# Designing a minibinder for a MarR-type helix-turn-helix protein

How can a small helical protein satisfy a surface that mixes arginines, exposed hydrophobic side chains and a polar loop? That is the problem posed by this site on an HTH marR-type domain-containing protein from Actinomycetes. All structures and binding outcomes here are computed predictions, not laboratory measurements.

The target sequence: MENGAREQAPPDLGMLVGQLMFSVQQELFETLARQGHPHVRPRHGTVLAYLAPEGVRATELSRRSGQHKQIIGNIVDELVELGYVRREPDPRDRRAKLIVPTEHGIDEIAKAHAILAAIERRHRRALGEDAYAAFKNAFQEVTRLQRAWRRSTGEASPPAAASEDVPPETAASATG

The starting binder, 93 residues long: GMSIKELLDELLRVLFQIDDPVSELAAGGSVDIEEIEELFDRVEELQRQIQAKEEAGEATPDQRHFARFLEQYAFQLRMNYGFALAQARRAAQ

Computed backbone of the complex, before any changes:
């Protein structure tokens, strides 16, 4: 539709972030489907992106992802049913459970990392090393500043992203 | 009727039901658009009922906290749906 596209204002920060996120996720999950993971959905990335081979407690997954623990719990239940994770007793505290990736889960995580790395290399090549590095550095700093602003005012406001920690660099498959 | 806990649990279930066809649409698959719209209408109805329970004092602080996360999730799904629809329309050209 030519009329709206020709005269519309430049997209704001939120729209740009949303467009990029959607497009990257589309390529990631379509490629994962072709590589043996056709039932993994973006919501599952909220858990899978933050796992470690030795396992992570559900409360720590909630902290890392910024997602509510009841939502995390339901996603973990789905991933157990799909065969991607299992719950095991924490050897450091038998009253607690760790969420541990299965071999199928480890395979998905490794493939997701490889796909995301390939996406990043493609854009780095297209923009050039210096321009891409500048973009990525600025994006990281804006993300840090926005999250810090929300933490400084979040004690009196509803949580939008309640994580107090910076997500791991390998959490690119997380959507929320 | 339903308790605040039951409403919150049901809202999460419906959001997962929307998530799957939105992902399928984003992947270029065929989906029932009217069914997705009906599920979003149900989300709005559940949110109204949850708000009413909150205003009646029937929600604990944890349940109100959970409700805010579900509102954020619903918003994200609606945005993703919009992106998926726009992409599907362009692909049909």

Each round makes one substitution in the parent sequence, meaning the best design so far, and is judged against it.

1. We begin with glutamine in place of Asp19, which sits in the binder's first helix and forms a salt bridge with the target's Arg43. Does binding get better or worse? Far worse, the prediction says. No reliable bound arrangement emerges, so there are no new contacts to inspect. Glutamine is polar but neutral, which suggests that a negative charge matters opposite this arginine.

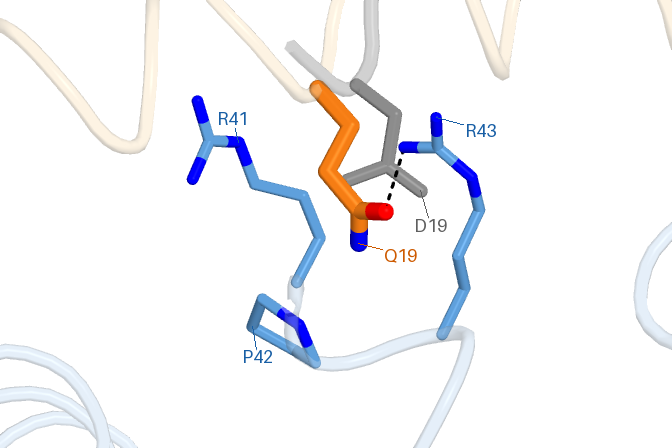
Glutamine (orange) in place of the binder's Asp19 (gray), with target residues Arg41, Pro42 and Arg43 in blue. Here and below, any dashes link polar atoms that lie close in one sampled model; the discussion ignores those that don't recur across predictions.

2. Asp62, in the binder's third helix, only grazes the target's His68. Does alanine in place of Asp62 make the binder stick better? No, predicted binding stays roughly where it was, and the parent sequence stands. Alanine makes no lasting contact and the binder shifts: its Glu24 gains a salt bridge to target Arg41, while its His65 leaves target His68. Perhaps gain and loss cancel.

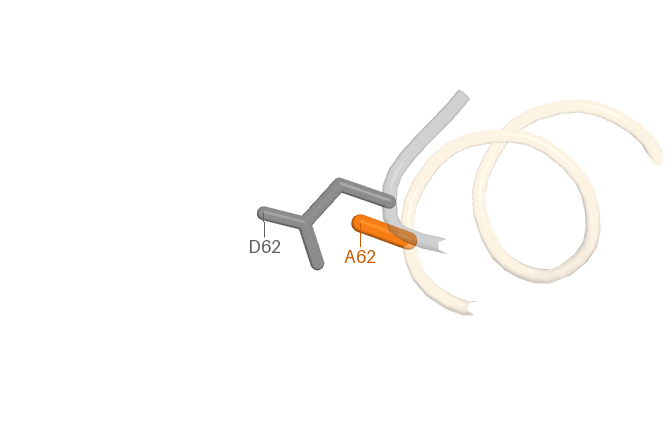
Alanine in place of the binder's Asp62, with no target residue near enough to draw.

3. Phe16, in the first helix, rests against the target's Arg43, Asn74 and Glu78. In what direction, if any, does aspartate in place of Phe16 move binding? Steeply downward, as modelled. The binder can no longer be placed with confidence. Losing the broad ring probably removes important packing, and the new charge may repel target Glu78.

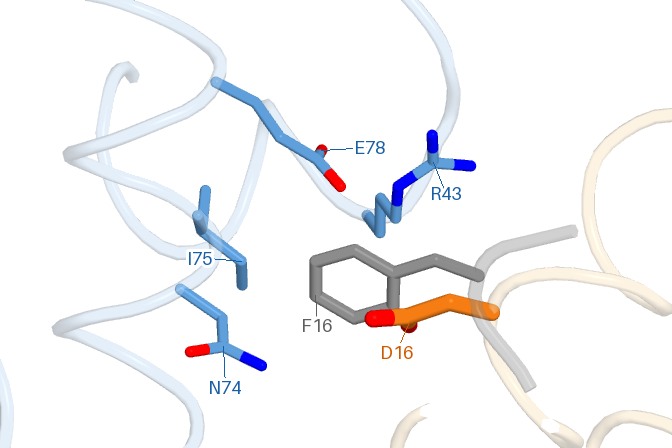
Aspartate in place of the binder's Phe16, with target Arg43, Asn74, Ile75 and Glu78.

4. Phe66, in the third helix, lies across the target's His68, Gln70 and Ile71. With valine in place of Phe66, is the binder stronger or weaker than the parent sequence? It is predicted to be much weaker. No dependable complex forms in the computation. Valine is hydrophobic too, but may be too short to span this patch.

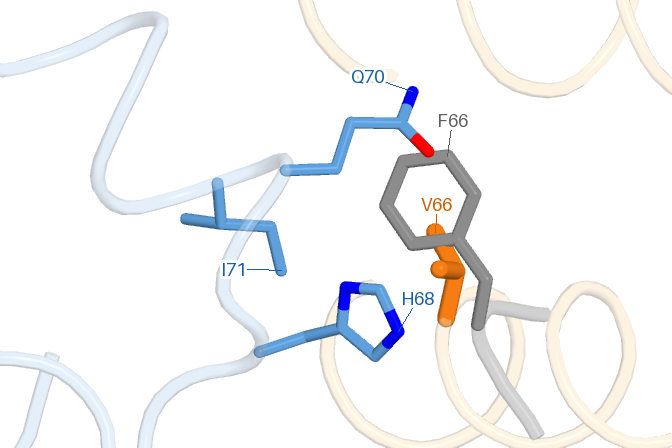
Valine in place of the binder's Phe66, with target His68, Gln70 and Ile71.

5. Now take threonine in place of Phe66, removing the same ring from the same target residues. How is the favourability of binding affected? By computation, it drops sharply. Again the binder finds no convincing position. Threonine shares valine's short, beta-branched shape, so poor reach or a poor fit to the helix could explain both results.

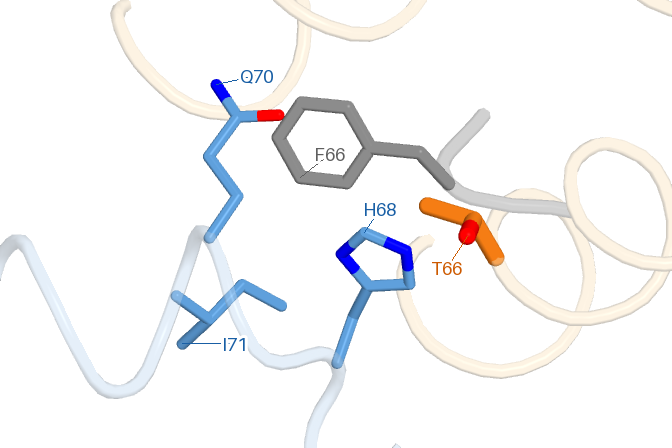
Threonine in place of the binder's Phe66, with target His68, Gln70 and Ile71.

6. What about tyrosine in place of Phe66, still opposite target His68, Gln70 and Ile71: better or worse? Most likely neither, according to the prediction, so phenylalanine stays. Tyrosine covers the same residues. The ring apparently does the work, and the added hydroxyl is simply tolerated.

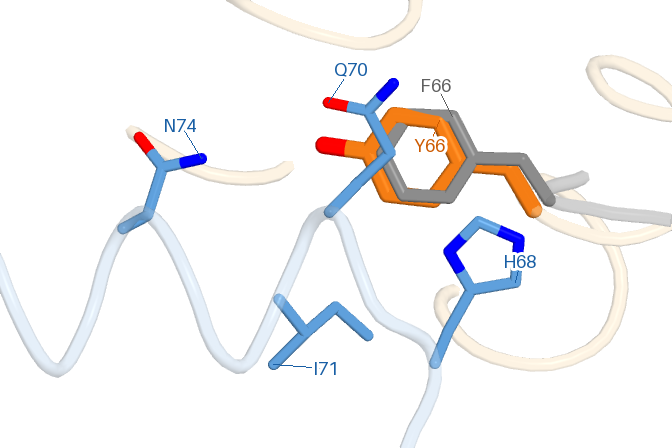
Tyrosine in place of the binder's Phe66, with target His68, Gln70, Ile71 and Asn74.

7. Farther along the third helix, Phe83 nestles against Met15, Gly18, Gln19 and Phe22 of a target helix. Does aspartate in place of Phe83 improve the grip? No, it makes predicted binding worse. Aspartate touches only target Phe22, and the binder's Ala84 loses its contact with that ring. A small charged group seems ill suited to covering this largely nonpolar patch.

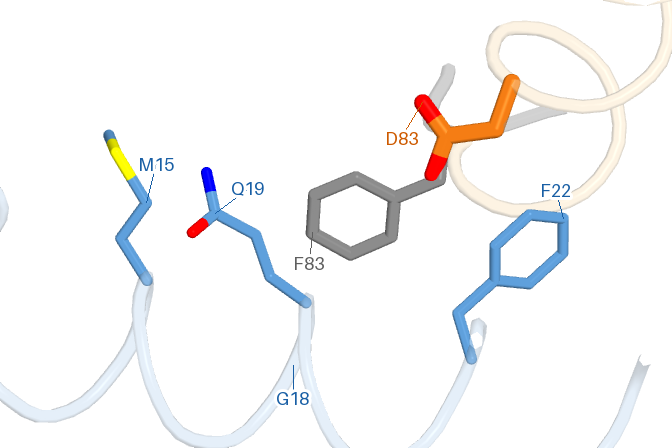
Aspartate in place of the binder's Phe83, with target Met15, Gly18, Gln19 and Phe22.

8. Return to the first helix and its salt bridge with target Arg43. Which way, if any, does glutamate in place of Asp19 move binding? Upward, in the prediction, and this variant becomes the parent sequence. Glutamate keeps the salt bridge, adds a hydrogen bond to the backbone of Arg43 and touches target Pro42. The binder's Glu24 also pairs with target Arg41. The extra methylene probably lets the same charge reach farther. Glutamine has that length too, so length alone appears insufficient.

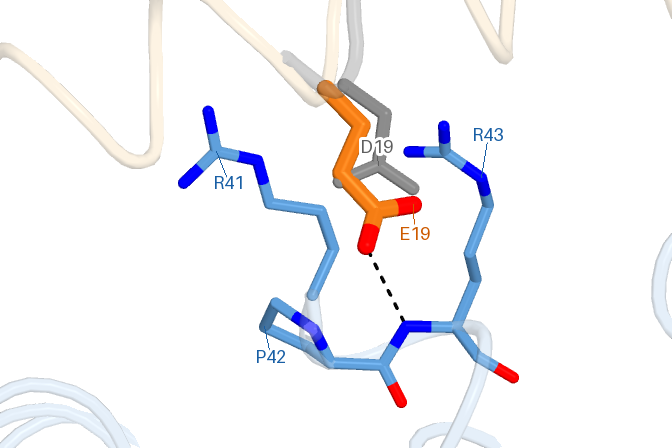
Glutamate in place of the binder's Asp19, with target Arg41, Pro42 and Arg43.

9. In this parent sequence, Phe69 of the third helix leans on the target's loop residues Gln67 and His68, and on its Pro158. Does asparagine in place of Phe69 give a stronger or a weaker binder? Much stronger, as predicted, and the substitution is carried forward alongside Glu19. Asparagine hydrogen bonds to the target backbone at Gly66 and His68, and fits against target Gln67 and Ile71. The binder's Asp62 now meets His68 and hydrogen bonds to it as well. Loops often leave backbone groups unpaired, and a compact amide plausibly satisfies them as a phenyl ring cannot.

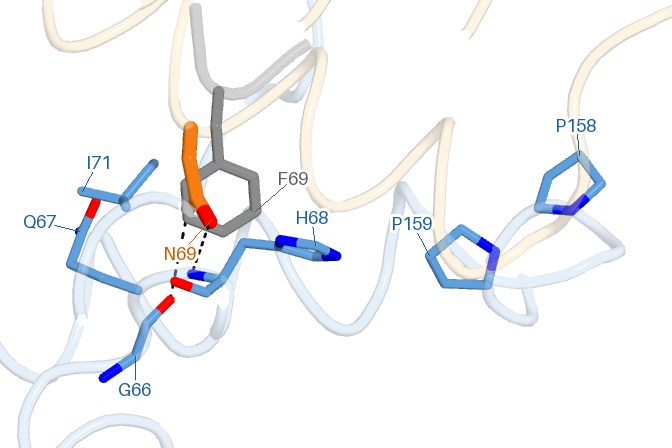
Asparagine in place of the binder's Phe69, with target Gly66, Gln67, His68, Ile71, Pro158 and Pro159.

10. Glu24, in the first helix, holds a salt bridge to target Arg41. How does tryptophan in place of Glu24 affect the favourability of binding? The computed favourability goes down. Tryptophan finds no stable partner, and the binder's Ser23 loses touch with Arg41. The likely cost is a charge pair given up for nothing in return.

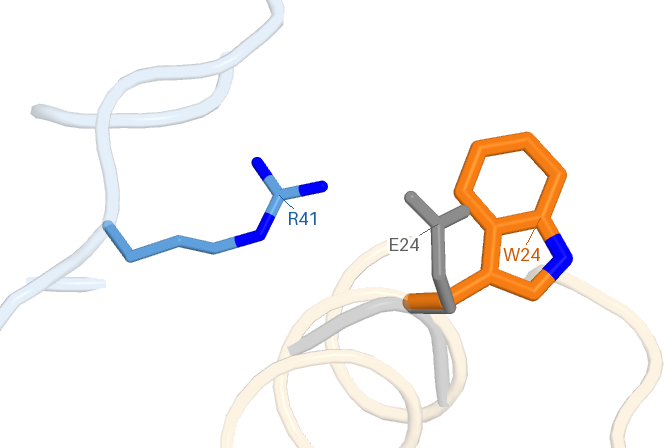
Tryptophan in place of the binder's Glu24, with target Arg41.

11. The binder's Phe16 now contacts target Ile75 as well as Arg43, Asn74 and Glu78. Does binding get better or worse with glutamate in place of Phe16? Far worse, by prediction. Glutamate hydrogen bonds to target Asn74, but the ring's packing is gone, and the binder's Leu12 parts from Asn74. Both acids fare badly here, so this position seems to need nonpolar bulk despite the nearby arginine.

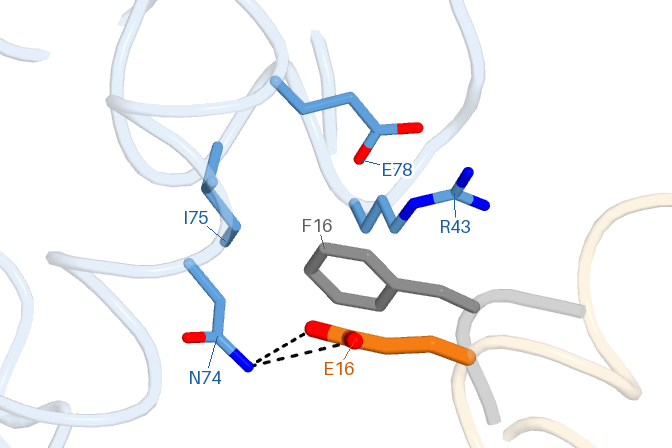
Glutamate in place of the binder's Phe16, with target Arg43, Asn74, Ile75 and Glu78.

12. The binder's Asn69 bonds to the target backbone at Gly66 and His68 and touches Gln67 and Ile71. Does leucine in place of Asn69 help the binder stick? No, modelled binding is much worse. Leucine lies against target Gln67 and His68 without those hydrogen bonds, and the binder's distant Ala26 loses its bond to target Gln26. Since leucine is close to asparagine in size, the advantage over phenylalanine probably comes from hydrogen bonding more than from being smaller.

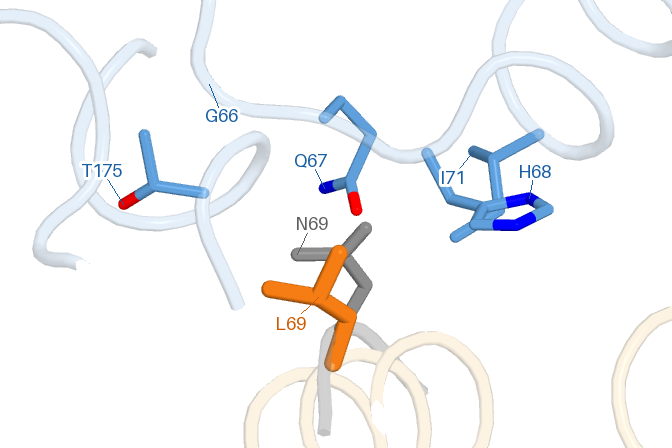
Leucine in place of the binder's Asn69, with target Gly66, Gln67, His68, Ile71 and Thr175.

13. Ala26, late in the first helix, touches target Phe22 and hydrogen bonds through its backbone to target Gln26. Where, if anywhere, does tryptophan in place of Ala26 take binding? Downward, the computation says. Tryptophan keeps both interactions and also reaches target Gln25 and Pro42, so the contacts do not explain the loss. Crowding is one possibility.

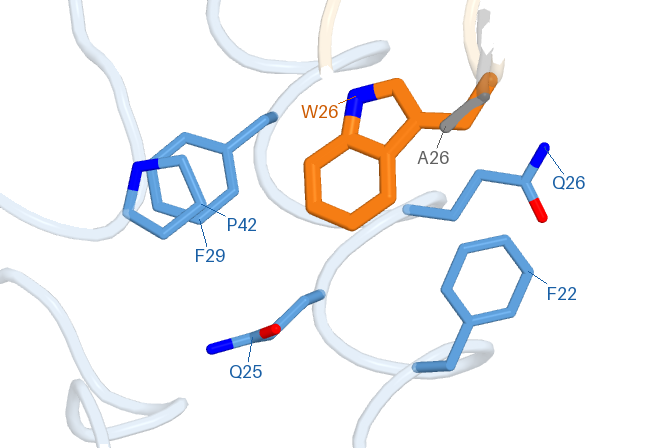
Tryptophan in place of the binder's Ala26, with target Phe22, Gln25, Gln26, Phe29 and Pro42.

14. Consider serine in place of Ala26, beside the same target Phe22 and Gln26. Is this binder stronger or weaker? Neither: it is predicted to be about on par with the parent sequence, which keeps alanine. Serine preserves both interactions, suggesting that a small side chain suffices, with or without a hydroxyl.

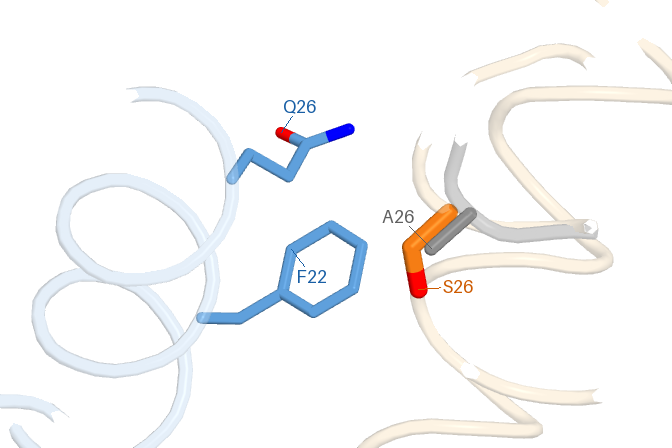
Serine in place of the binder's Ala26, with target Phe22 and Gln26.

15. The binder's Phe66 still covers target His68, Gln70 and Ile71. What does methionine in place of Phe66 do to the favourability of binding? It is essentially unaffected in the prediction, and phenylalanine is retained. Methionine covers the same residues, while the binder's Gln76 picks up a contact with target Met21. Taken with tyrosine, valine and threonine, this suggests that reach matters here more than aromaticity.

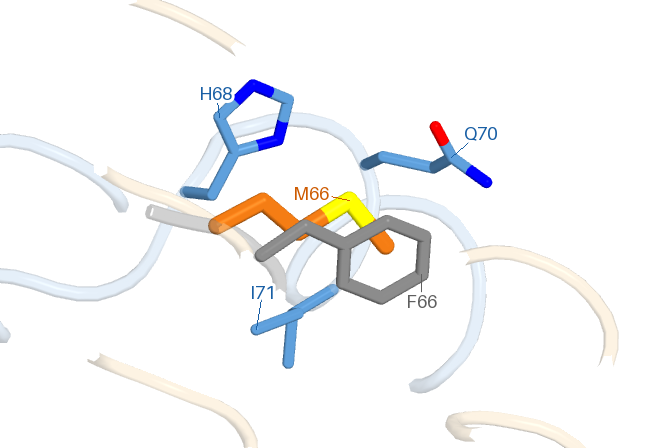
Methionine in place of the binder's Phe66, with target His68, Gln70 and Ile71.

The best design overall comes from round 9 and carries glutamate in place of Asp19 and asparagine in place of Phe69. It is predicted to bind far better than the starting design, with a confidently modelled interface.

Its sequence: GMSIKELLDELLRVLFQIEDPVSELAAGGSVDIEEIEELFDRVEELQRQIQAKEEAGEATPDQRHFARNLEQYAFQLRMNYGFALAQARRAAQ

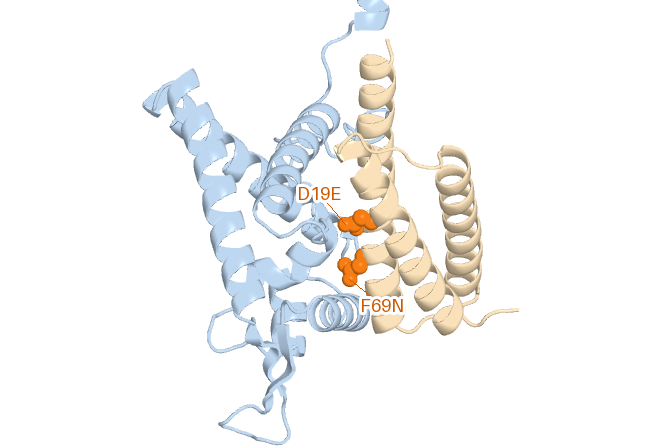
The whole final complex, with the target pale blue, the binder pale orange and the substituted side chains, Glu19 and Asn69, as orange spheres.

So what does this target want from a binder? On the binder's first helix, the predictions favour acids facing the target's Arg41 and Arg43: glutamate at 19 and 24, accompanied by Asp20, which pairs with both arginines but is untested here. They also favour phenylalanine at 16 and a small residue, alanine or serine, at 26.

On the third helix, they favour asparagine at 69 to bond with the target's loop backbone, phenylalanine, tyrosine or methionine at 66 to cover the patch around target Ile71, and phenylalanine at 83 beside target Phe22.

The predictions argue against acids at binder positions 16 and 83, a neutral amide at 19, tryptophan at 24 or 26, short beta-branched residues at 66, and hydrophobic side chains at 69 that cannot hydrogen bond to the loop.